# Antibody Fv designs against an Enterobacter protein tyrosine phosphatase

The target is a protein tyrosine phosphatase from Enterobacter: MFRRILVICTGNICRSPAGERLLRRALPGVVVDSAGTLGITGYPADRMMQAVCEAGGISLDGHLSRPVTPSLMRVYDLLLAMEQSHISHLTALAPEARGKILLFSHWSENVSHKNINDPYGQNRQAFEQVFFQLEQAARAWAQHLRG

Starting Fv, numbered sequentially along each chain: VH: QVQLQQSGADLVRPGASVKLSCTASGFTLTDYYIHWVKQRPEQGLEWIGRIDPGDGETKYAPKFQDKATLTADTSSNTAYLQLSSLTSEDTAVYYCGRNASHISWGQGTTLTVSS VL: DIVMTQSQKLMSTSVGDRVSITCKASQIIYGFLAWYQQKPGQSPKPLIYLALRRATGVPDRFTGSGSGTDFTLTINNVQSDDLADYFCLQDKNDPPTFGAGTKLELK

Predicted structure:
Amino acid sequence: MFRRILVICTGNICRSPAGERLLRRALPGVVVDSAGTLGITGYPADRMMQAVCEAGGISLDGHLSRPVTPSLMRVYDLLLAMEQSHISHLTALAPEARGKILLFSHWSENVSHKNINDPYGQNRQAFEQVFFQLEQAARAWAQHLRG
Amino acid sequence: QVQLQQSGADLVRPGASVKLSCTASGFTLTDYYIHWVKQRPEQGLEWIGRIDPGDGETKYAPKFQDKATLTADTSSNTAYLQLSSLTSEDTAVYYCGRNASHISWGQGTTLTVSS
Amino acid sequence: DIVMTQSQKLMSTSVGDRVSITCKASQIIYGFLAWYQQKPGQSPKPLIYLALRRATGVPDRFTGSGSGTDFTLTINNVQSDDLADYFCLQDKNDPPTFGAGTKLELK
Repeated sequence: MFRRILVICTGNICRSPAGERLLRRALPGVVVDSAGTLGITGYPADRMMQAVCEAGGISLDGHLSRPVTPSLMRVYDLLLAMEQSHISHLTALAPEARGKILLFSHWSENVSHKNINDPYGQNRQAFEQVFFQLEQAARAWAQHLRG
Repeated sequence: QVQLQQSGADLVRPGASVKLSCTASGFTLTDYYIHWVKQRPEQGLEWIGRIDPGDGETKYAPKFQDKATLTADTSSNTAYLQLSSLTSEDTAVYYCGRNASHISWGQGTTLTVSS
Repeated sequence: DIVMTQSQKLMSTSVGDRVSITCKASQIIYGFLAWYQQKPGQSPKPLIYLALRRATGVPDRFTGSGSGTDFTLTINNVQSDDLADYFCLQDKNDPPTFGAGTKLELK
């Protein structure tokens, strides 16, 4: 069973912090962390994502962004990315990790495609849609892993 | 391609009201905040406010709270800035902008308030 | 309101030079800062967002740096097409606020 999961988006301020906290809640006993393909060390989560998560019962307090590195990728059993472009980036960064990189939405049902789009700078509705997608995907992982 | 087409230059009298338009193409207005800014040569750029066209929610800078009204018509993919009780201080170029990772601006509308 | 200060109002340069334009926030904004270029008679064009990231289509001779309160836009190998006004904008807190701008002109 997976013991450590890394959630990855571009900036590590919107999607992956929310995905991290949602998945951590859904998988008690699993270490869940996040990083960004272009993450800058030390940024708090986006203020709109914080507001939307809080309304959905999830705190992003204490989150600080960071870049993904090959050494970081080696620490985790599973890497969950938001878009196909992230998978391509991570594979180029550490080709040996290809077999443990999946989309965060891998088990999501009833979607036309599985990318979770970046809401940064958009309105509350865009963030709420992304939060819903992340919540559904985290629930699907918990059901699949029974755990 | 993302474009914001603003209404043409306008000349109005003091005390009147004016409604400036900003029509979006290449994207759906309801997915983005639309910002409005005022620019005068020696005062630089001033943020007027923003609207969420999806639900009509607005936020204004305090200076513009009683001057500006932001609206949107999603059926025409158009945002509007209404300015009331015009004075010479309202003579400026007004820009609308779509907010995503950064703001993409329209071409601007020159408003002249003259007696 | 967060005051954004661009202490250099006018900078003179030559083609090929390296120029640094600064912007200082009155309180910590982390990296929630953007840079815009504006040429006479034109709308602002995005250059940098989140302090460090280039907007689509922006040449790599434009780089952003800084975090917290002190930010810099650096233009390497200045071209004649780079002669414009440059503004910073913070979006950490409402209302978003702009710097007064720095005009870059040719010697």

All structures here are predicted, and every binding outcome is computed from them rather than measured.

1. The first design changes G to Y at VL position 31 of the starting Fv, and it is predicted to be by far the weaker binder. In CDR-L1, this glycine only grazes target Y43. With tyrosine, the Fv cannot be placed reliably on the target, possibly because the site has no room for a large ring. The starting Fv remains the incumbent.

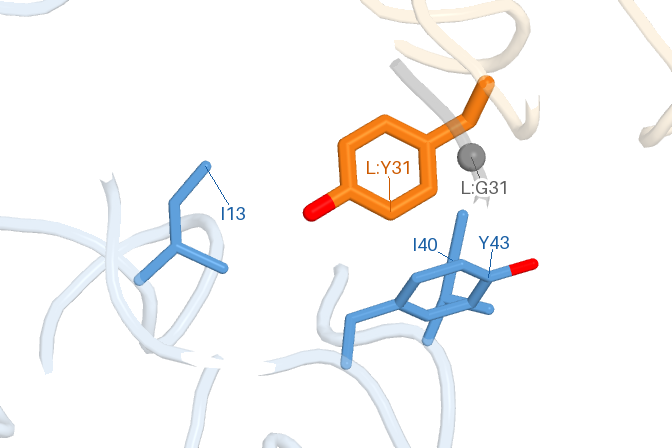
G to Y at VL position 31, with the old side chain in gray, the new one in orange and target I13, I40 and Y43 in blue. In every panel, a dashed line is a polar contact in that particular model; the text counts only contacts that most of the models share.

2. According to the model, A to I at VH position 100 with Y to E at VL position 30 likely weakens binding greatly. The CDR-H3 alanine lightly brushes target Y120 and G121, and the CDR-L1 tyrosine rests on target P44. No dependable complex emerges. Either added bulk or the lost ring could be responsible, and neither mutation is kept.

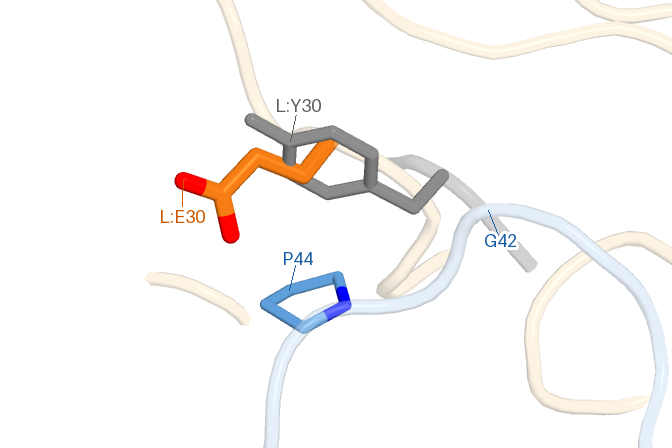
Y to E at VL position 30, with target G42 and P44.

3. This design carries N to E at VH position 99 and A to S at VH position 100, and is predicted to fall far short of the incumbent. VH N99 normally hydrogen-bonds to the backbone of target G121, whereas the variant's placement is uncertain. Glutamate adds a charge and lacks the amide's hydrogen-bond donor, which may matter, but the serine could contribute too. Both are dropped.

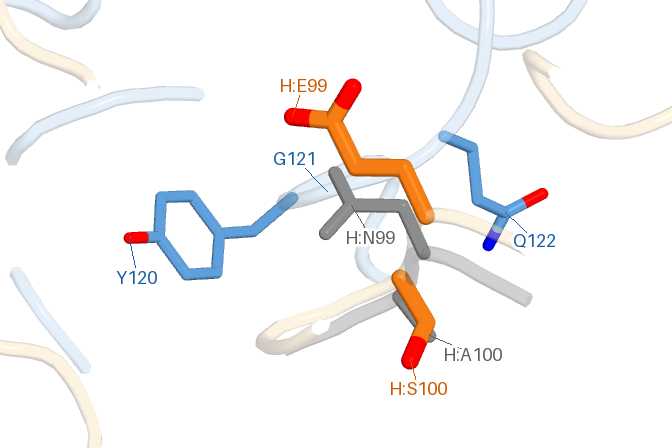
N to E at VH position 99 and A to S at VH position 100, with target Y120, G121 and Q122.

4. The verdict on F to H at VL position 32: improved predicted binding. Phenylalanine lies against target P44, while histidine sits against target Y120 and hydrogen-bonds to it, suggesting that a polar ring suits this spot. Elsewhere, VL R53 gains a salt bridge to target D118, VL Y30 reaches target Y43, and VH R50 is no longer close to the like-charged target R47. Some packing by VH S101 and VL L50 is lost. This design becomes the incumbent.

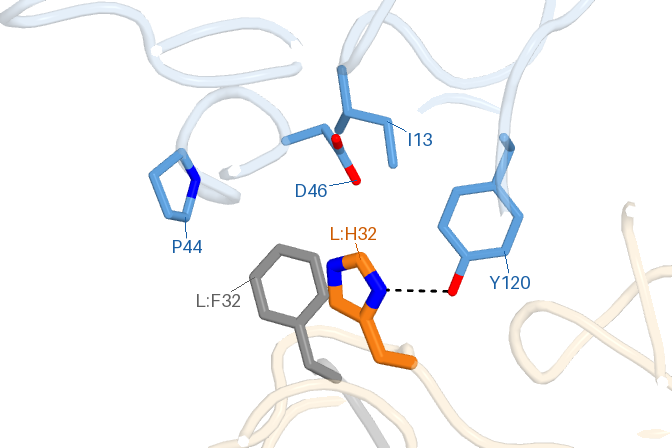
F to H at VL position 32, with target I13, P44, D46 and Y120.

5. If Y to W at VL position 30 and H to F at VL position 32 are made, binding is expected to be much poorer. Tryptophan keeps the packing against target P44 but loses target Y43. Phenylalanine leaves target Y120 for target I13, P44 and D46. Giving up both target tyrosines may outweigh a regained salt bridge between VL D94 and target R47. The incumbent stays.

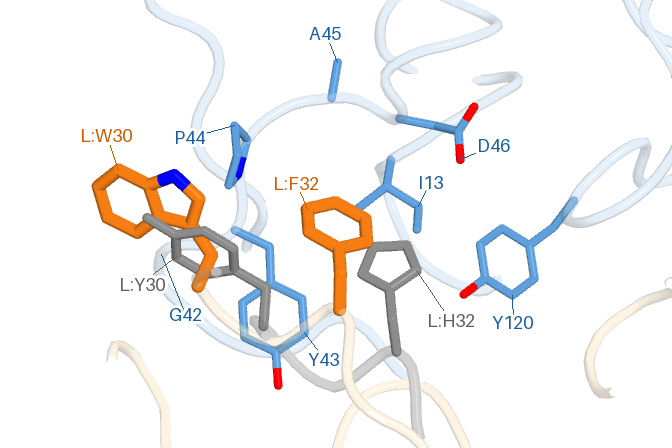
H to F at VL position 32 and Y to W at VL position 30, with target residues including I13, Y43, P44, D46 and Y120.

6. Built from the incumbent, the design with Y to A at VH position 33 and L to A at VL position 50 is modelled as a much weaker binder. The CDR-H1 tyrosine covers target Q122 and N123, and the CDR-L2 leucine leans on target Y120. With both trimmed, no convincing binding mode remains, plausibly because too much packing surface is gone. Neither is carried forward.

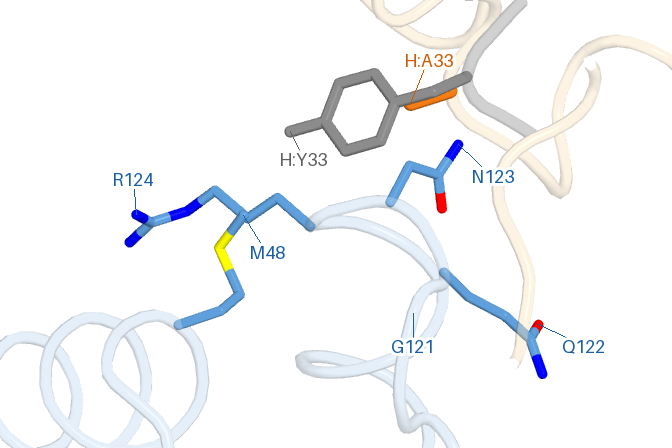
Y to A at VH position 33, with target M48 and G121 through R124.

7. The model indicates that S to Y at VH position 101 with L to G at VL position 50 likely diminishes binding sharply. Both original residues border target Y120, the serine loosely and the leucine snugly. The variant has no reliable placement, so its contacts cannot explain the result. Loss of the leucine, shared with design 6, is one suspect. The incumbent is unchanged.

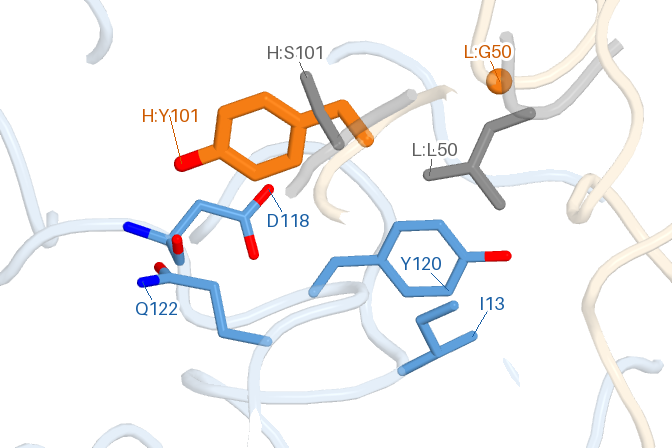
S to Y at VH position 101 and L to G at VL position 50, overlaid on the earlier design's pose, with target I13, D118, Y120 and Q122.

8. Here the Fv carries H to F at VL position 32 and R to V at VL position 53, and roughly matches the incumbent in predicted binding. The ring shifts from target Y120 back to P44. Valine meets target L38, replacing arginine's contacts with target T10 and D118. VH S101 and VL L50 recover their earlier packing, but the contacts do not fully explain why the losses cost so little. The incumbent is retained.

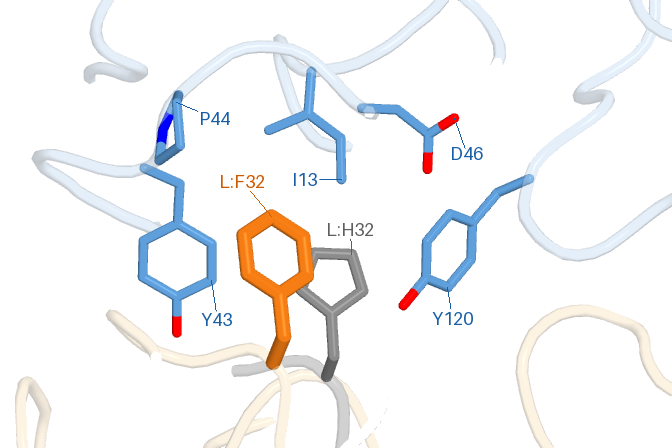
H to F at VL position 32, with target I13, Y43, P44, D46 and Y120.

9. The bottom line on R to T at VL position 53: poorer predicted binding. This CDR-L2 residue again trades target T10 and the D118 salt bridge for target L38, while VH S101 gains a backbone hydrogen bond with target Y120. The salt bridge probably helps in this setting, although design 8 suggests that other combinations can do without it. Arginine stays.

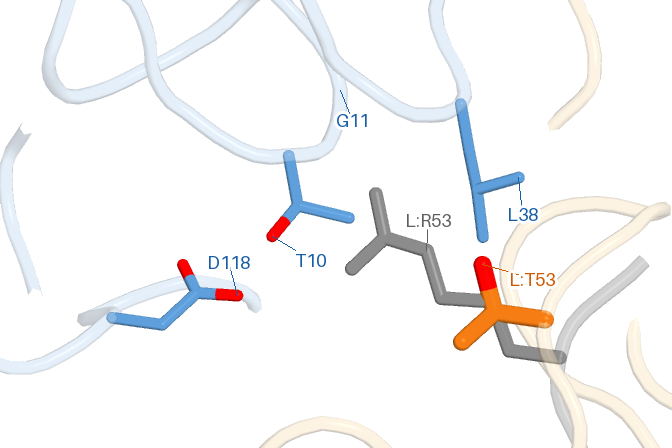
R to T at VL position 53, with target T10, G11, L38 and D118.

10. With A to M at VH position 100, binding is expected to be far poorer. Alanine skims target Y120, G121 and Q122. Methionine finds no lasting contact, and neighbouring VH N99 loses its hydrogen bond to target G121. The longer side chain may unseat CDR-H3 from this target loop, and it is not kept.

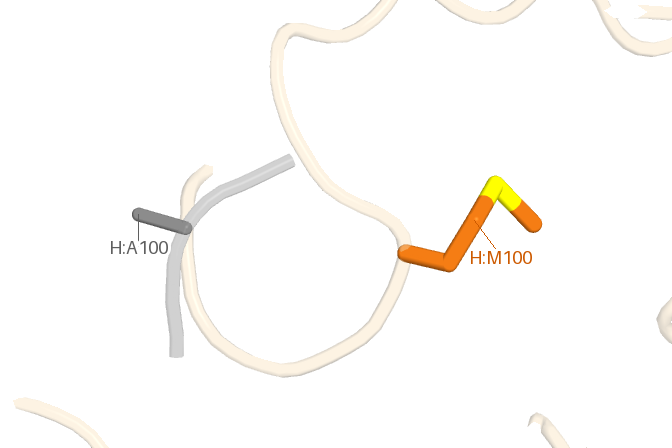
A to M at VH position 100, with the old binder overlaid on the new pose and no target residue near enough to draw.

11. The design with D to N at VH position 31 and S to K at VH position 101 is predicted to bind more strongly than the incumbent. The CDR-H1 aspartate hardly engages the target. Asparagine hydrogen-bonds to target Q129 and rests on A126, while its backbone bonds to target Q122 and N123. Lysine replaces serine's glancing contact with packing against target D118 and a backbone hydrogen bond to target Y120. VH A100 also settles against target Q122. The neutral amide, the positive charge near an aspartate, or both may help. This is the new incumbent.

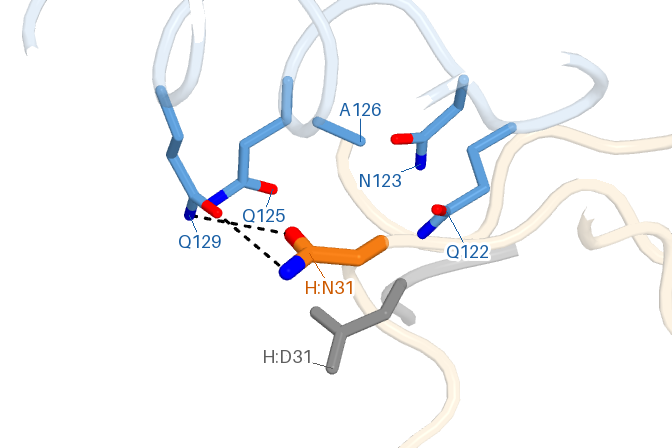
D to N at VH position 31, with target Q122, N123, Q125, A126 and Q129.

12. By the model's account, N to E at VH position 99 with Y to D at VL position 30 likely reduces binding severely. Glutamate still touches target G121 but loses the hydrogen bond, and aspartate gives up the packing against target Y43 and P44. VH A100, VL H32 and VL R53 also lose packing, which suggests a wider loosening. Both mutations are discarded.

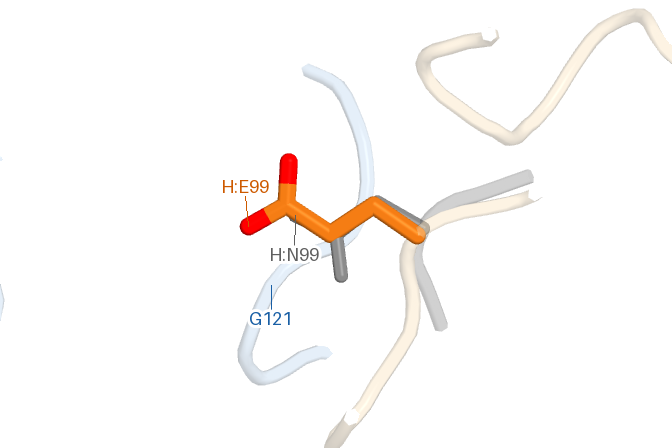
N to E at VH position 99, with target G121.

13. This design carries G to N at VH position 54 and D to M at VL position 91, and outperforms the incumbent in computed binding. In CDR-H2, asparagine hydrogen-bonds to target Q125, where glycine has no stable contact. In CDR-L3, methionine forfeits aspartate's hydrogen bond to target Y120 and gains no steady partner. The new bond may explain the gain, though removing a charge could also help. The design takes over as incumbent.

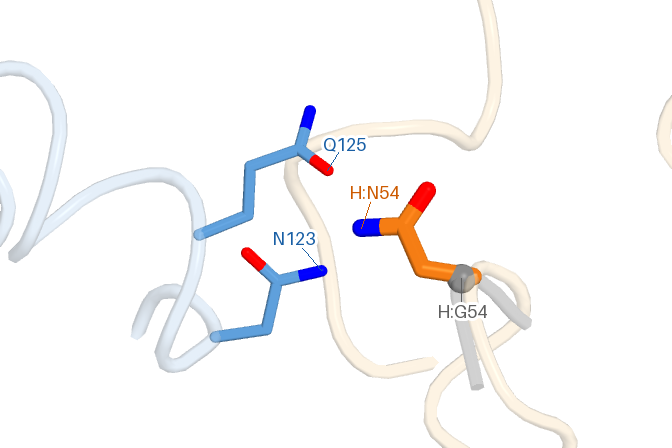
G to N at VH position 54, with target N123 and Q125.

14. The result of N to H at VH position 99 with Y to G at VL position 30: much poorer predicted binding. Histidine preserves both the hydrogen bond and the packing at target G121, but VH A100 slips off target Q122. Glycine loses target P44 and scarcely reaches Y43. The missing ring is a plausible cause, perhaps compounded by the bulkier histidine. The incumbent holds.

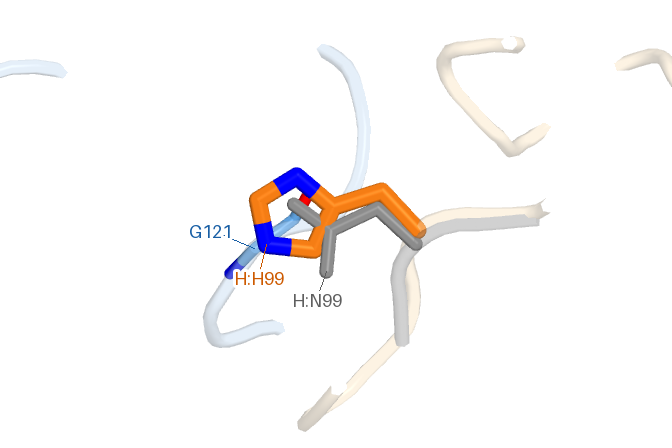
N to H at VH position 99, with target G121.

15. If T to D at VH position 30 is combined with Y to G at VL position 30, binding is expected to be poorer. Aspartate keeps threonine's backbone hydrogen bond to target N123 and adds bonding to target Q125, while glycine again sheds the packing against target Y43 and P44. The drop is milder than in design 14, so either the aspartate partly compensates or the histidine there adds a cost. Neither mutation is adopted.

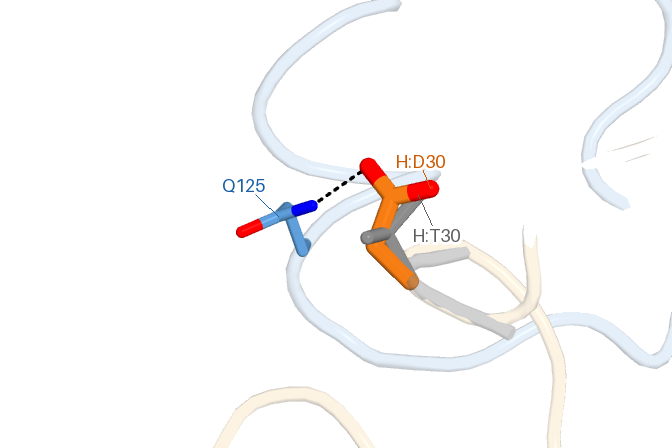
T to D at VH position 30, with target Q125.

Design 13 is the best overall, with a confidently modelled interface and far better predicted binding than the start. Its changed residues are VH N31, N54 and K101 and VL H32 and M91.

Final sequence: VH: QVQLQQSGADLVRPGASVKLSCTASGFTLTNYYIHWVKQRPEQGLEWIGRIDPNDGETKYAPKFQDKATLTADTSSNTAYLQLSSLTSEDTAVYYCGRNAKHISWGQGTTLTVSS VL: DIVMTQSQKLMSTSVGDRVSITCKASQIIYGHLAWYQQKPGQSPKPLIYLALRRATGVPDRFTGSGSGTDFTLTINNVQSDDLADYFCLQMKNDPPTFGAGTKLELK

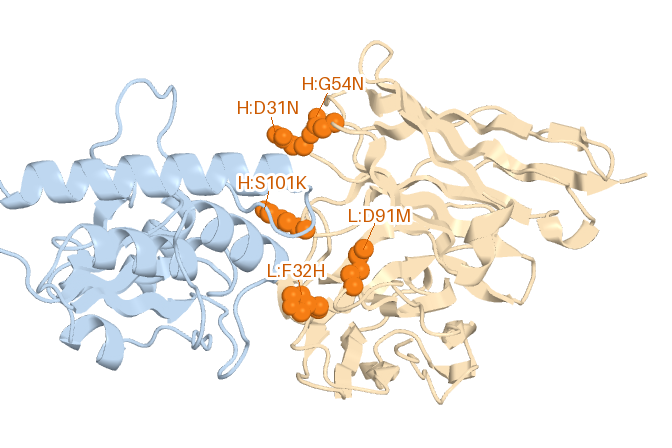
The final complex, with the target in pale blue, the binder in pale orange and side chains that differ from the start as orange spheres.

The predictions favor a binder that follows the target loop from D118 to N123 and hydrogen-bonds into the adjoining helix. Amides at VH 31 and 54 suit target Q125 and Q129, and VH N99 meets the backbone of target G121. VH T30, Y32, Y33 and D52 line target Q122 and N123. Target Y120 takes a polar ring at VL 32 and leucine at VL 50, while the basic VL R53 and VH K101 flank target D118. On another loop, tyrosine at VL 30 spans target Y43 and P44.

Single mutations argue against large side chains at VL 31 and VH 100, and against threonine at VL 53. The predictions also favor leaving VL Y30, VL L50, VH Y33 and VH N99 in place, although that evidence, like the support for VH N31, N54 and K101 and VL M91, comes only from paired mutations.